The target is a type II toxin-antitoxin system RelE/ParE family toxin from Streptomycetaceae, or possibly one domain of it: MYALKYDATIAAVWDSLPPSVSARLSDVLASACTDPFTVTVPYGEDDGIMRMLVLDEVLVVIYLGHQTKTLHIYQIDYLG

The starting binder is a nanobody (VHH) of 112 residues: EVQLVESGGGLVQAGGSLRLSCVASGITVSKTLIAWYRQPPGNERDWVATIFRDYINYADSVKGRFTVSRDNAKNTLYLQMNSLEPEDTATYYCWDATRNIWGQGTLVTVSS

Computed backbone of the complex, before any changes:
Amino acid sequence: MYALKYDATIAAVWDSLPPSVSARLSDVLASACTDPFTVTVPYGEDDGIMRMLVLDEVLVVIYLGHQTKTLHIYQIDYLG
Amino acid sequence: EVQLVESGGGLVQAGGSLRLSCVASGITVSKTLIAWYRQPPGNERDWVATIFRDYINYADSVKGRFTVSRDNAKNTLYLQMNSLEPEDTATYYCWDATRNIWGQGTLVTVSS
């Protein structure tokens, strides 16, 4: 299991999402923390570190700390 | 129902070209993250390319040789594969990442 990490800027974006979108984002990020590679694709090079996932309304970029077992949210874009 | 159907695979000599198609139904390809993956015989699936709106990304091993494109009127993605090498031999899949739906795959065999 990876531990989810994010800063106050990401938290503010997350809090601004519609409640149903925010709930779906929480579910998919929980899945990513269990197995990051089953719900993401490479973002940029396929280095196993920078990953991207998309819900229909939200694009999320994450990065993985494999030695620390951390999943950091780098970017959330609301597309709706 | 959401469906992805790959086609266009076959046997080709090294240096040759093939164009794969991924026909989608139940989703709109212009609004969906879809990725091409391939599974070489006896190996794990490897990421090949991603297309989402204006974002297109390729694995280093295929950059300059493979091109992804989209025909929105036909709701179809294409993978143009040029300068094929024996290492490109694999079953090729398209994947709807949002819904976690895979196509059935199309086999590409590159002979030396």
């Amino acid at each position: 299991m990876y531990a989810l990490k994010y800063d106050a800027t990401i938290a503010a974006v997350w809090d601004s999402l519609p409640p149903s979108v925010s709930a779906r984002l929480s579910d998919v990020l929980a899945s990513a923390c269990t197995d990051p590679f089953t719900v993401t694709v490479p973002y940029g090079e396929d280095d196993g570190i920078m990953r991207m996932l998309v819900l229909d309304e939200v694009l999320v970029v994450i990065y993985l700390g494999h030695q620390t077992k951390t999943l950091h949210i780098y970017q959330i874009d609301y597309l709706g | 129902e959401v469906q992805l159907v790959e086609s266009g695979g076959g046997l080709v000599q090294a240096g040759g070209s093939l164009r794969l198609s991924c026909v989608a139904s139940g989703i709109t390809v212009s609004k969906t993250l879809i990725a091409w993956y391939r599974q070489p015989p006896g190996n794990e699936r490897d990421w090949v390319a991603t297309i989402f709106r204006d974002y297109i990304n390729y694995a280093d091993s295929v950059k300059g040789r493979f091109t992804v494109s989209r025909d929105n009127a036909k709701n179809t993605l294409y993978l143009q594969m040029n300068s094929l090498e024996p290492e490109d031999t694999a079953t090729y899949y398209c994947w709807d990442a949002t819904r976690n739906i895979w196509g059935q795959g199309t086999l590409v065999t590159v002979s030396s």

Numbering runs sequentially along each chain, without an antibody scheme. Every structure and binding effect described here is predicted in silico, not measured.

The site on the target takes in helical Thr38 and Val39, a loop running through Val41, Pro42, Tyr43, Gly44 and Asp46, the strand residues Met52 to Leu55 and Leu59, and Leu79 near the C terminus. It is largely hydrophobic, with some backbone available for hydrogen bonding.

In the starting complex, the nanobody's Leu33, in CDR1, sits against the target's Val41, Met52 and Val54, while framework Trp47 covers Pro42 and Asp46. From CDR2, Thr50 meets Val41, Phe52 meets Val54, Leu59 and Leu79, and Arg53 leans on Leu79. Its neighbours Tyr55 and Asn57 both hydrogen-bond to the target's Gly44 backbone. In CDR3, Trp95 lies over Thr38, Val39 and Val41, and Thr98 touches Leu55 and bonds to the Val54 backbone. Each candidate is a single mutation of the reference, the best design so far, and is compared with it.

The first candidate changes lysine 31 to arginine in CDR1, and computed binding is essentially unchanged. Lys31 has no steady contact with the target, and the arginine only grazes the target's Asp56, while the binder's Leu33 loses touch with Met52. Exchanging one positive side chain for another at the rim seems to matter little, and the starting design remains the reference.

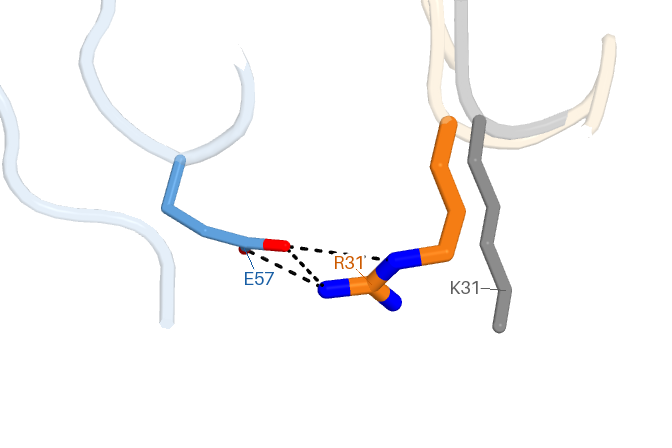
Lysine 31 to arginine near the target's Glu57, with the old side chain in gray, the new one in orange and target residues in blue. Only one of the repeated predictions is pictured each time, with dashes for its possible hydrogen bonds; only those that persist from model to model count as bonds in the text.

Mutating arginine 53 to tryptophan in CDR2 is disfavored by the calculation. Both side chains rest against the target's Leu79, so the large ring finds no new partner. The contacts do not explain the decline, though the arginine's charge or flexibility may be useful here.

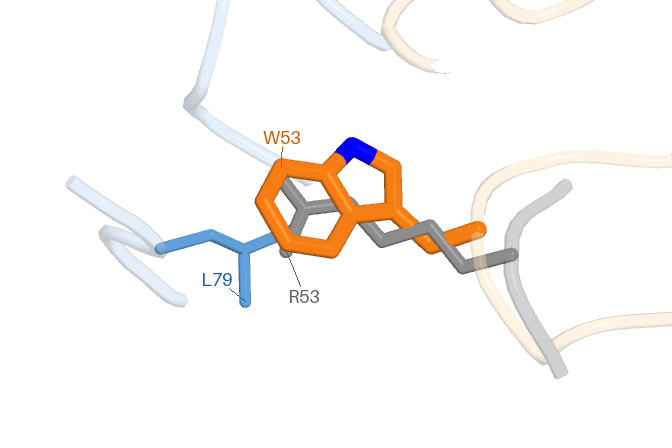
Arginine 53 to tryptophan, beside the target's Leu79.

With tyrosine 55 changed to serine, also in CDR2, the nanobody is far less likely to bind, by the model. The tyrosine lies against the target's Tyr43 and Met52 and reaches the Gly44 backbone. With serine, no reliable complex emerges. It keeps a hydroxyl, but presumably lacks both the reach and the broad surface of the ring.

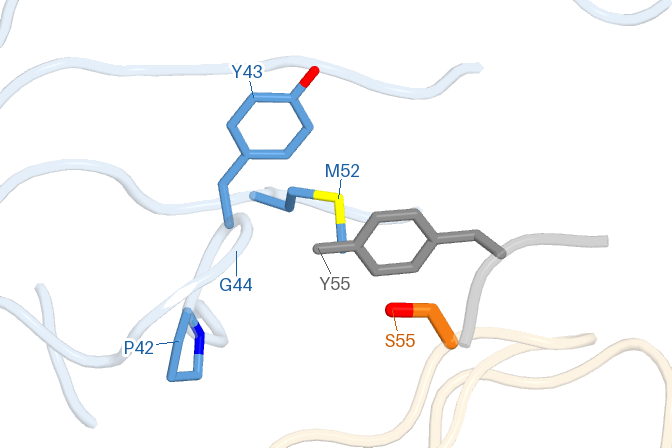
Tyrosine 55 to serine, with the target's Pro42, Tyr43, Gly44 and Met52.

Changing alanine 97 to glutamine in CDR3 sends computed binding up. The alanine makes no steady contact, whereas the glutamine hydrogen-bonds to the backbone of the target's Val39 and Val54 and fits against Leu53 and Val54. An amide on a flexible arm can both donate and accept hydrogen bonds, which probably lets it bridge the helix and the strand. This candidate becomes the reference, and Gln97 is carried forward.

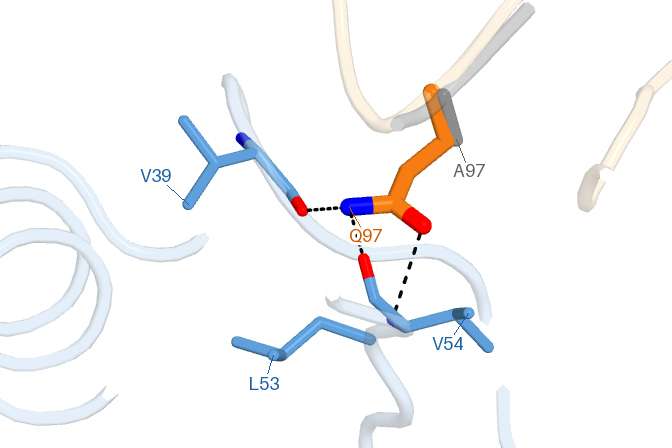
Alanine 97 to glutamine, among the target's Val39, Leu53 and Val54.

Back in CDR2, asparagine 57 to threonine makes computed binding go down. The asparagine sits against the target's Gly44 and bonds to its backbone, but the threonine holds no lasting contact. Although it is polar too, its short, branched side chain probably cannot put a hydrogen-bonding group in the same place.

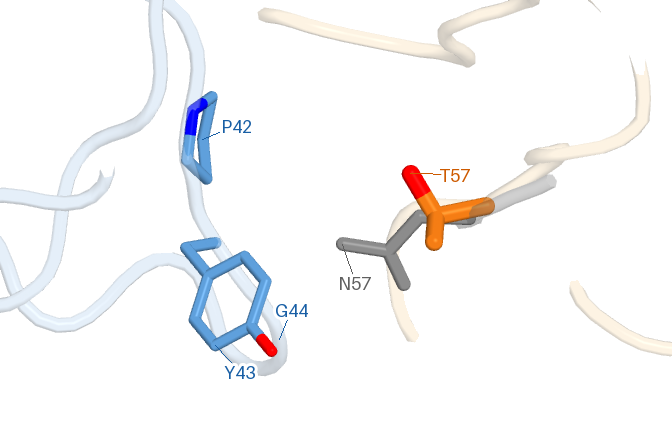
Asparagine 57 to threonine, next to the target's Pro42, Tyr43 and Gly44.

Asparagine 57 to arginine is strongly disfavored by the calculation. In place of the close fit to the target's Gly44, there is no trustworthy placement of the nanobody at all. Arginine has hydrogen-bond donors to spare, but it may be too long for a spot so near the target's main chain.

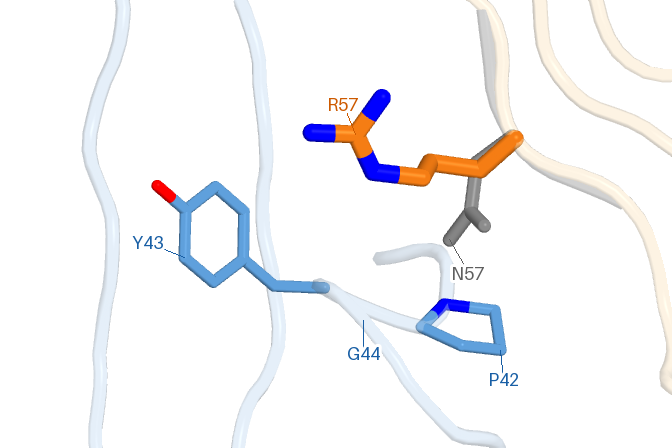
Asparagine 57 to arginine, laid onto the reference pose by the target's Pro42, Tyr43 and Gly44.

When leucine 33 is changed to arginine in CDR1, computed binding falls steeply. In the reference, the leucine nestles against the target's Val41 and Val54, and with arginine the model cannot settle on a complex. A long, charged side chain is a poor match for two valines, and burying it there would be expected to carry a heavy cost.

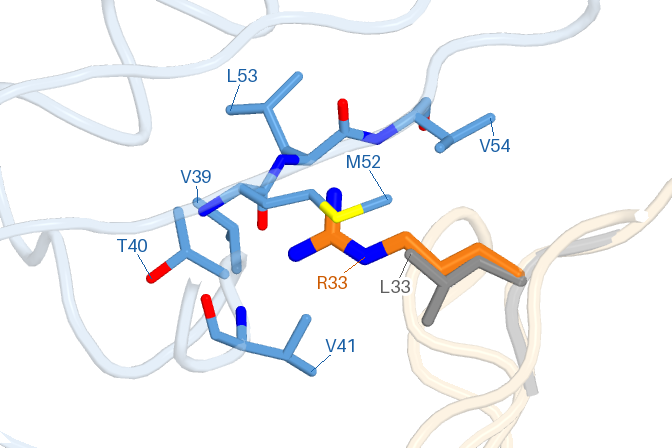
Leucine 33 to arginine, laid onto the reference pose with the target's Val39 to Val41 and Met52 to Val54.

Asparagine 57 to histidine leaves the binder much less likely to bind, by the model. Yet the histidine keeps the contact and the backbone hydrogen bond with the target's Gly44, and even adds a contact with Tyr43. These contacts do not account for the result, and they show that keeping the hydrogen bond is not enough. The binder retains Asn57.

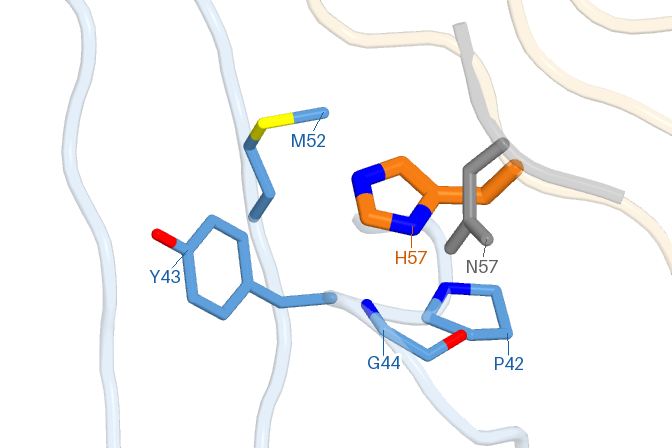
Asparagine 57 to histidine, with the target's Pro42, Tyr43, Gly44 and Met52.

The calculation heavily disfavors arginine 53 to leucine. The contact with the target's Leu79 disappears, and the whole nanobody shifts. Over in CDR3, Trp95 loses the target's Thr38, and Gln97 loses its bond to the Val39 backbone. Since neither leucine nor tryptophan substitutes for the arginine, a hydrophobic neighbour is evidently not reason enough to make this position hydrophobic.

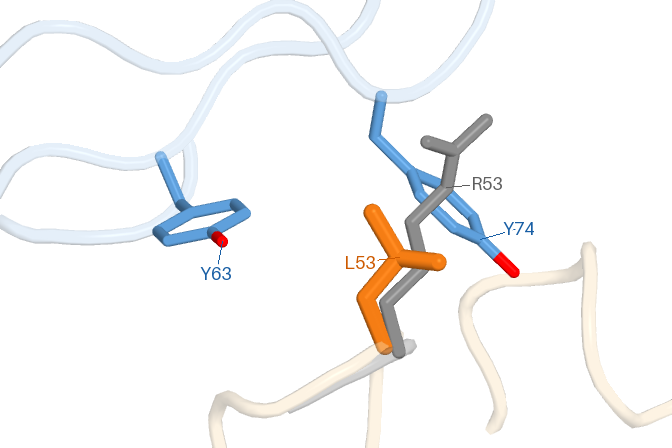
Arginine 53 to leucine, with the old binder laid onto the new pose and the target's Tyr63 and Tyr74 drawn.

Tyrosine 55 to isoleucine brings computed binding down sharply. The tyrosine's contacts with the target's Tyr43 and Met52 give way to a glancing touch on Leu59, and the binder's Asn57 loses its hydrogen bond to Gly44. Isoleucine is hydrophobic but short and branched, so the flat ring may be needed both for its own packing and to keep Asn57 in position.

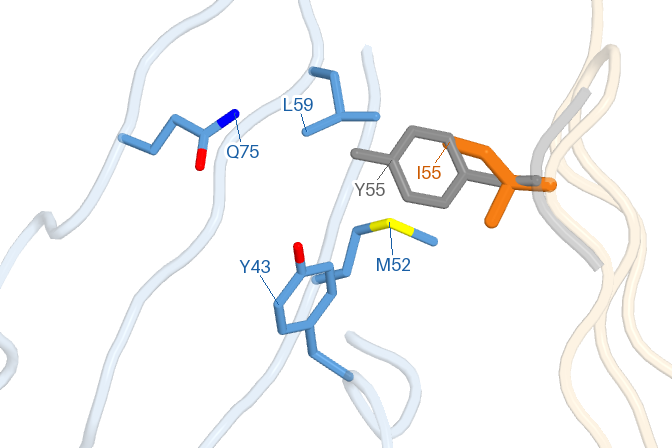
Tyrosine 55 to isoleucine, with the target's Tyr43, Met52, Leu59 and Gln75.

Tyrosine 55 to lysine is strongly disfavored by the calculation. Where the tyrosine lies on the target's Tyr43 and Met52, the lysine variant yields no dependable binding mode. Lysine has length, but a thin chain with a charged tip seems a poor stand-in for an aromatic face.

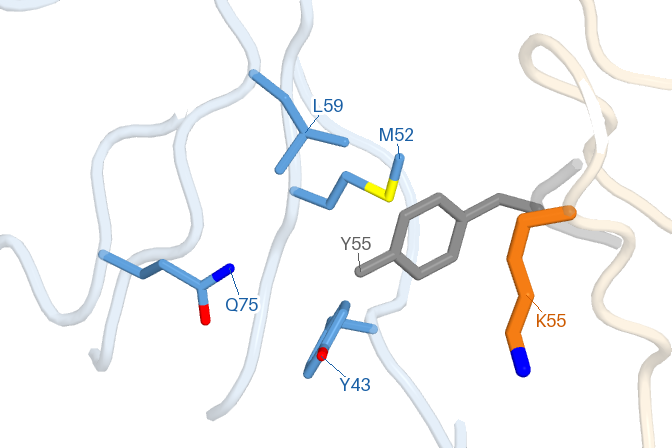
Tyrosine 55 to lysine, laid onto the reference pose near the target's Tyr43, Met52, Leu59 and Gln75.

With leucine 33 changed to methionine, the model finds the nanobody far less likely to bind. The leucine's fit against the target's Val41 and Val54 is replaced by an uncertain complex, despite the conservative exchange. Charge therefore cannot be the only concern at this position. Methionine and arginine are both longer and more flexible than leucine, which suggests that its compact, branched shape matters.

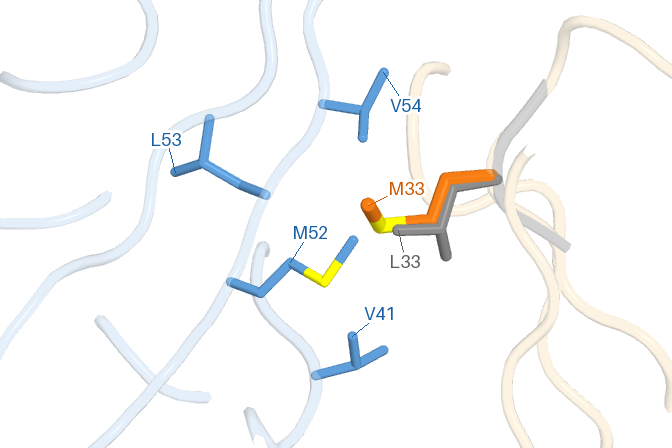
Leucine 33 to methionine, laid onto the reference pose with the target's Val41, Met52, Leu53 and Val54.

Changing tyrosine 55 to glycine causes a large drop in computed binding. No side chain is left to meet the target's Tyr43 and Met52, and the model gives no convincing docking. Glycine adds no bulk that could clash, so the loss of the ring is the likely cause, perhaps compounded by a looser CDR2.

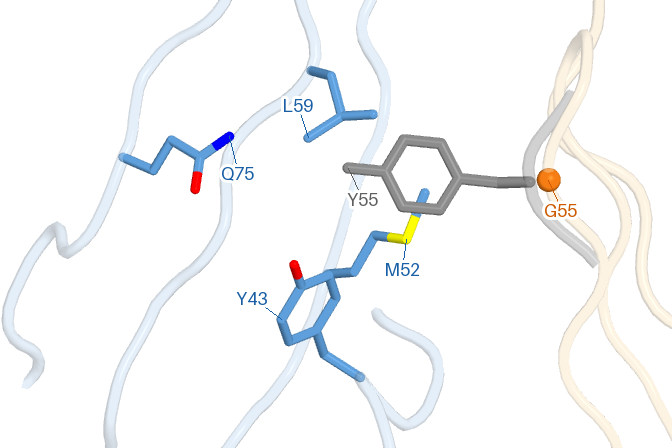
Tyrosine 55 to glycine, laid onto the reference pose near the target's Tyr43, Met52, Leu59 and Gln75.

For asparagine 57 to glycine, computed binding goes far down. Both the contact and the hydrogen bond with the target's Gly44 vanish, and nothing replaces them. With smaller, branched and larger residues all faring worse, the position appears to call for the particular size and geometry of the asparagine amide.

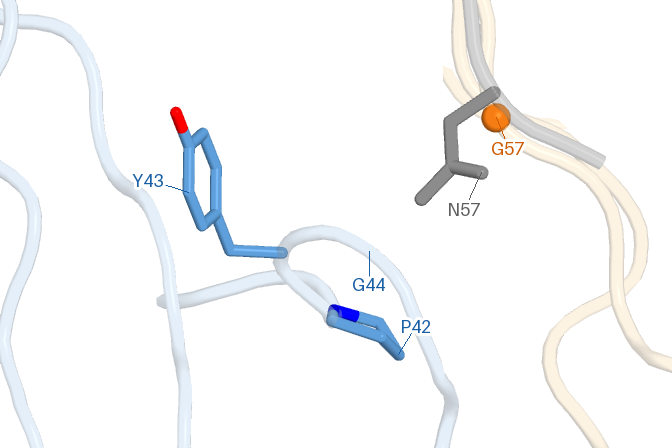
Asparagine 57 to glycine, beside the target's Pro42, Tyr43 and Gly44.

Asparagine 100 to leucine, in CDR3, is favored by the calculation. The asparagine has no steady partner, while the leucine settles against the target's Val39. That valine already meets the binder's Trp95, so the mutation plausibly extends an existing hydrophobic patch. This candidate, carrying Gln97 and Leu100, becomes the reference.

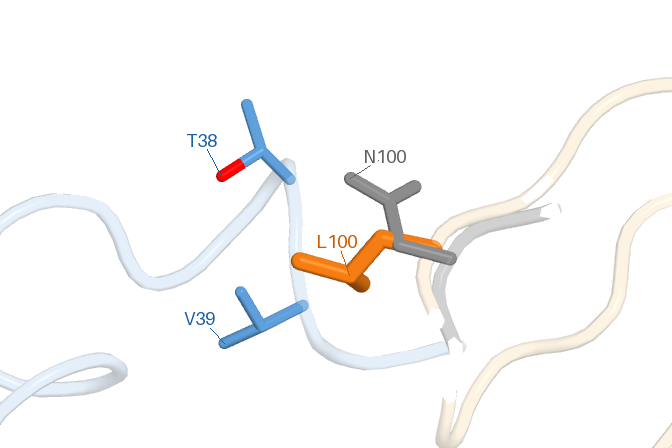
Asparagine 100 to leucine, by the target's Thr38 and Val39.

On this new reference, tyrosine 55 to isoleucine makes the nanobody less likely to bind, by the model. Here the tyrosine contacts the target's Tyr43 and Met52 and bonds to the Gly44 backbone, whereas isoleucine again only brushes Leu59. The binder also loses the hydrogen bonds from Asn57 to Gly44, Gln97 to Val39 and Thr98 to Val54. The decline is less severe than before, but Leu100 does not make the ring dispensable.

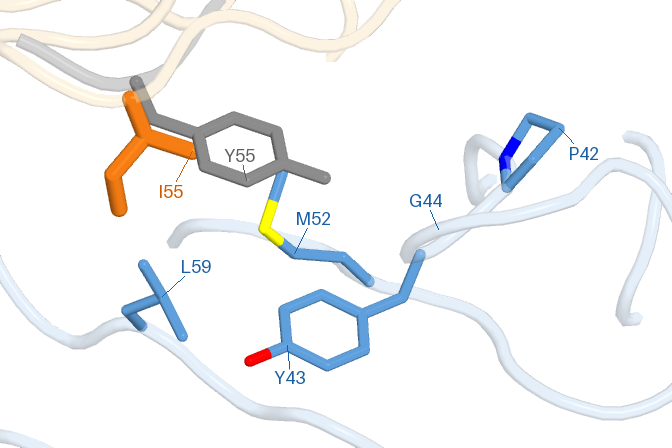
Tyrosine 55 to isoleucine in the Leu100 background, with the target's Pro42, Tyr43, Gly44, Met52 and Leu59.

Leucine 100 to phenylalanine lowers computed binding. Both residues contact the target's Val39, so the larger ring gains no further partner. The contacts alone do not explain the difference, although a rigid ring may sit less comfortably on a small valine than leucine does.

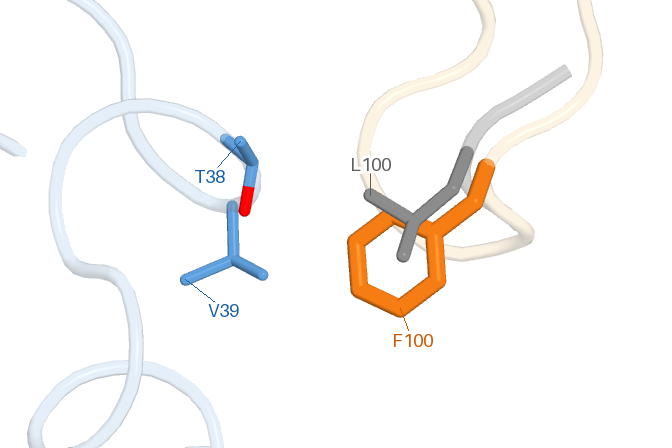
Leucine 100 to phenylalanine, by the target's Thr38 and Val39.

Leucine 100 to alanine is disfavored by the calculation. The alanine no longer reaches the target's Val39, and the binder's Thr98 loses its bond to the Val54 backbone. This suggests that the leucine helps through its own contact, and possibly by steadying CDR3, rather than merely by removing the asparagine. Leu100 stays.

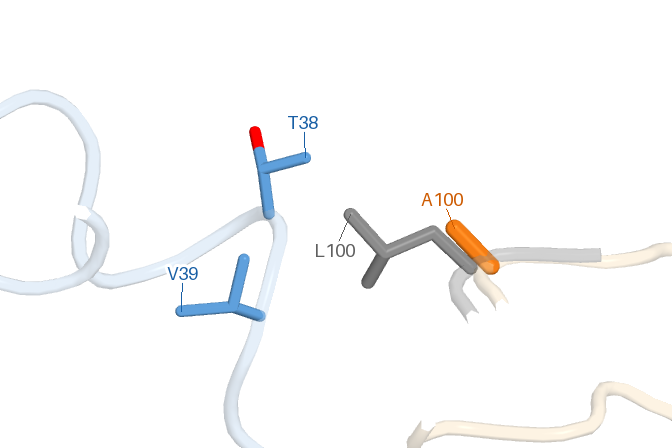
Leucine 100 to alanine, by the target's Thr38 and Val39.

The best design overall carries two mutations, alanine 97 to glutamine and asparagine 100 to leucine. By the model it is far more likely to bind than the starting nanobody, and its interface is predicted with confidence.

Its sequence is: EVQLVESGGGLVQAGGSLRLSCVASGITVSKTLIAWYRQPPGNERDWVATIFRDYINYADSVKGRFTVSRDNAKNTLYLQMNSLEPEDTATYYCWDQTRLIWGQGTLVTVSS

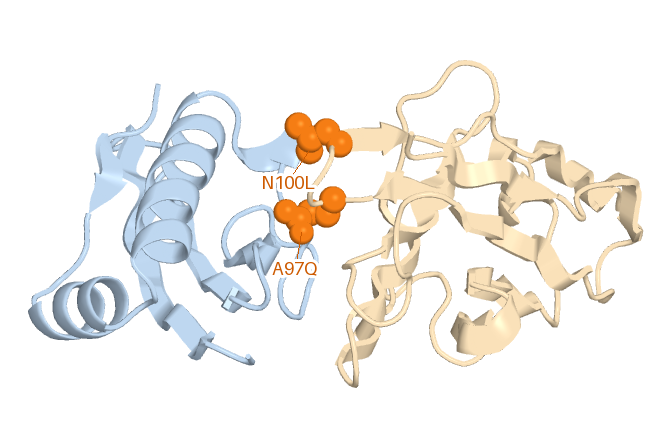
The whole final complex, with the target in pale blue, the binder in pale orange and the side chains that differ from the start as orange spheres.

For this target, the predictions favor a binder that covers the hydrophobic surface with closely fitted side chains and anchors itself to the backbone with uncharged polar ones. On the nanobody, that means a compact, branched Leu33 against the target's Val41 and Val54, an aromatic Tyr55 against Tyr43 and Met52, a small amide, Asn57, at Gly44, and Arg53 beside Leu79. The binder's Trp47, Thr50, Phe52, Trp95 and Thr98 complete the interface, although no candidate tests them directly.

The computed gains come from CDR3 positions that start without a steady contact. Position 97 benefits from a glutamine that reaches the backbone of the target's Val39 and Val54, and position 100 from a medium-sized aliphatic residue against Val39. The calculations argue against longer or charged side chains at the binder's position 33, hydrophobic replacements at 53, losing the ring at 55, exchanging the asparagine at 57, and going much smaller or bulkier than leucine at 100.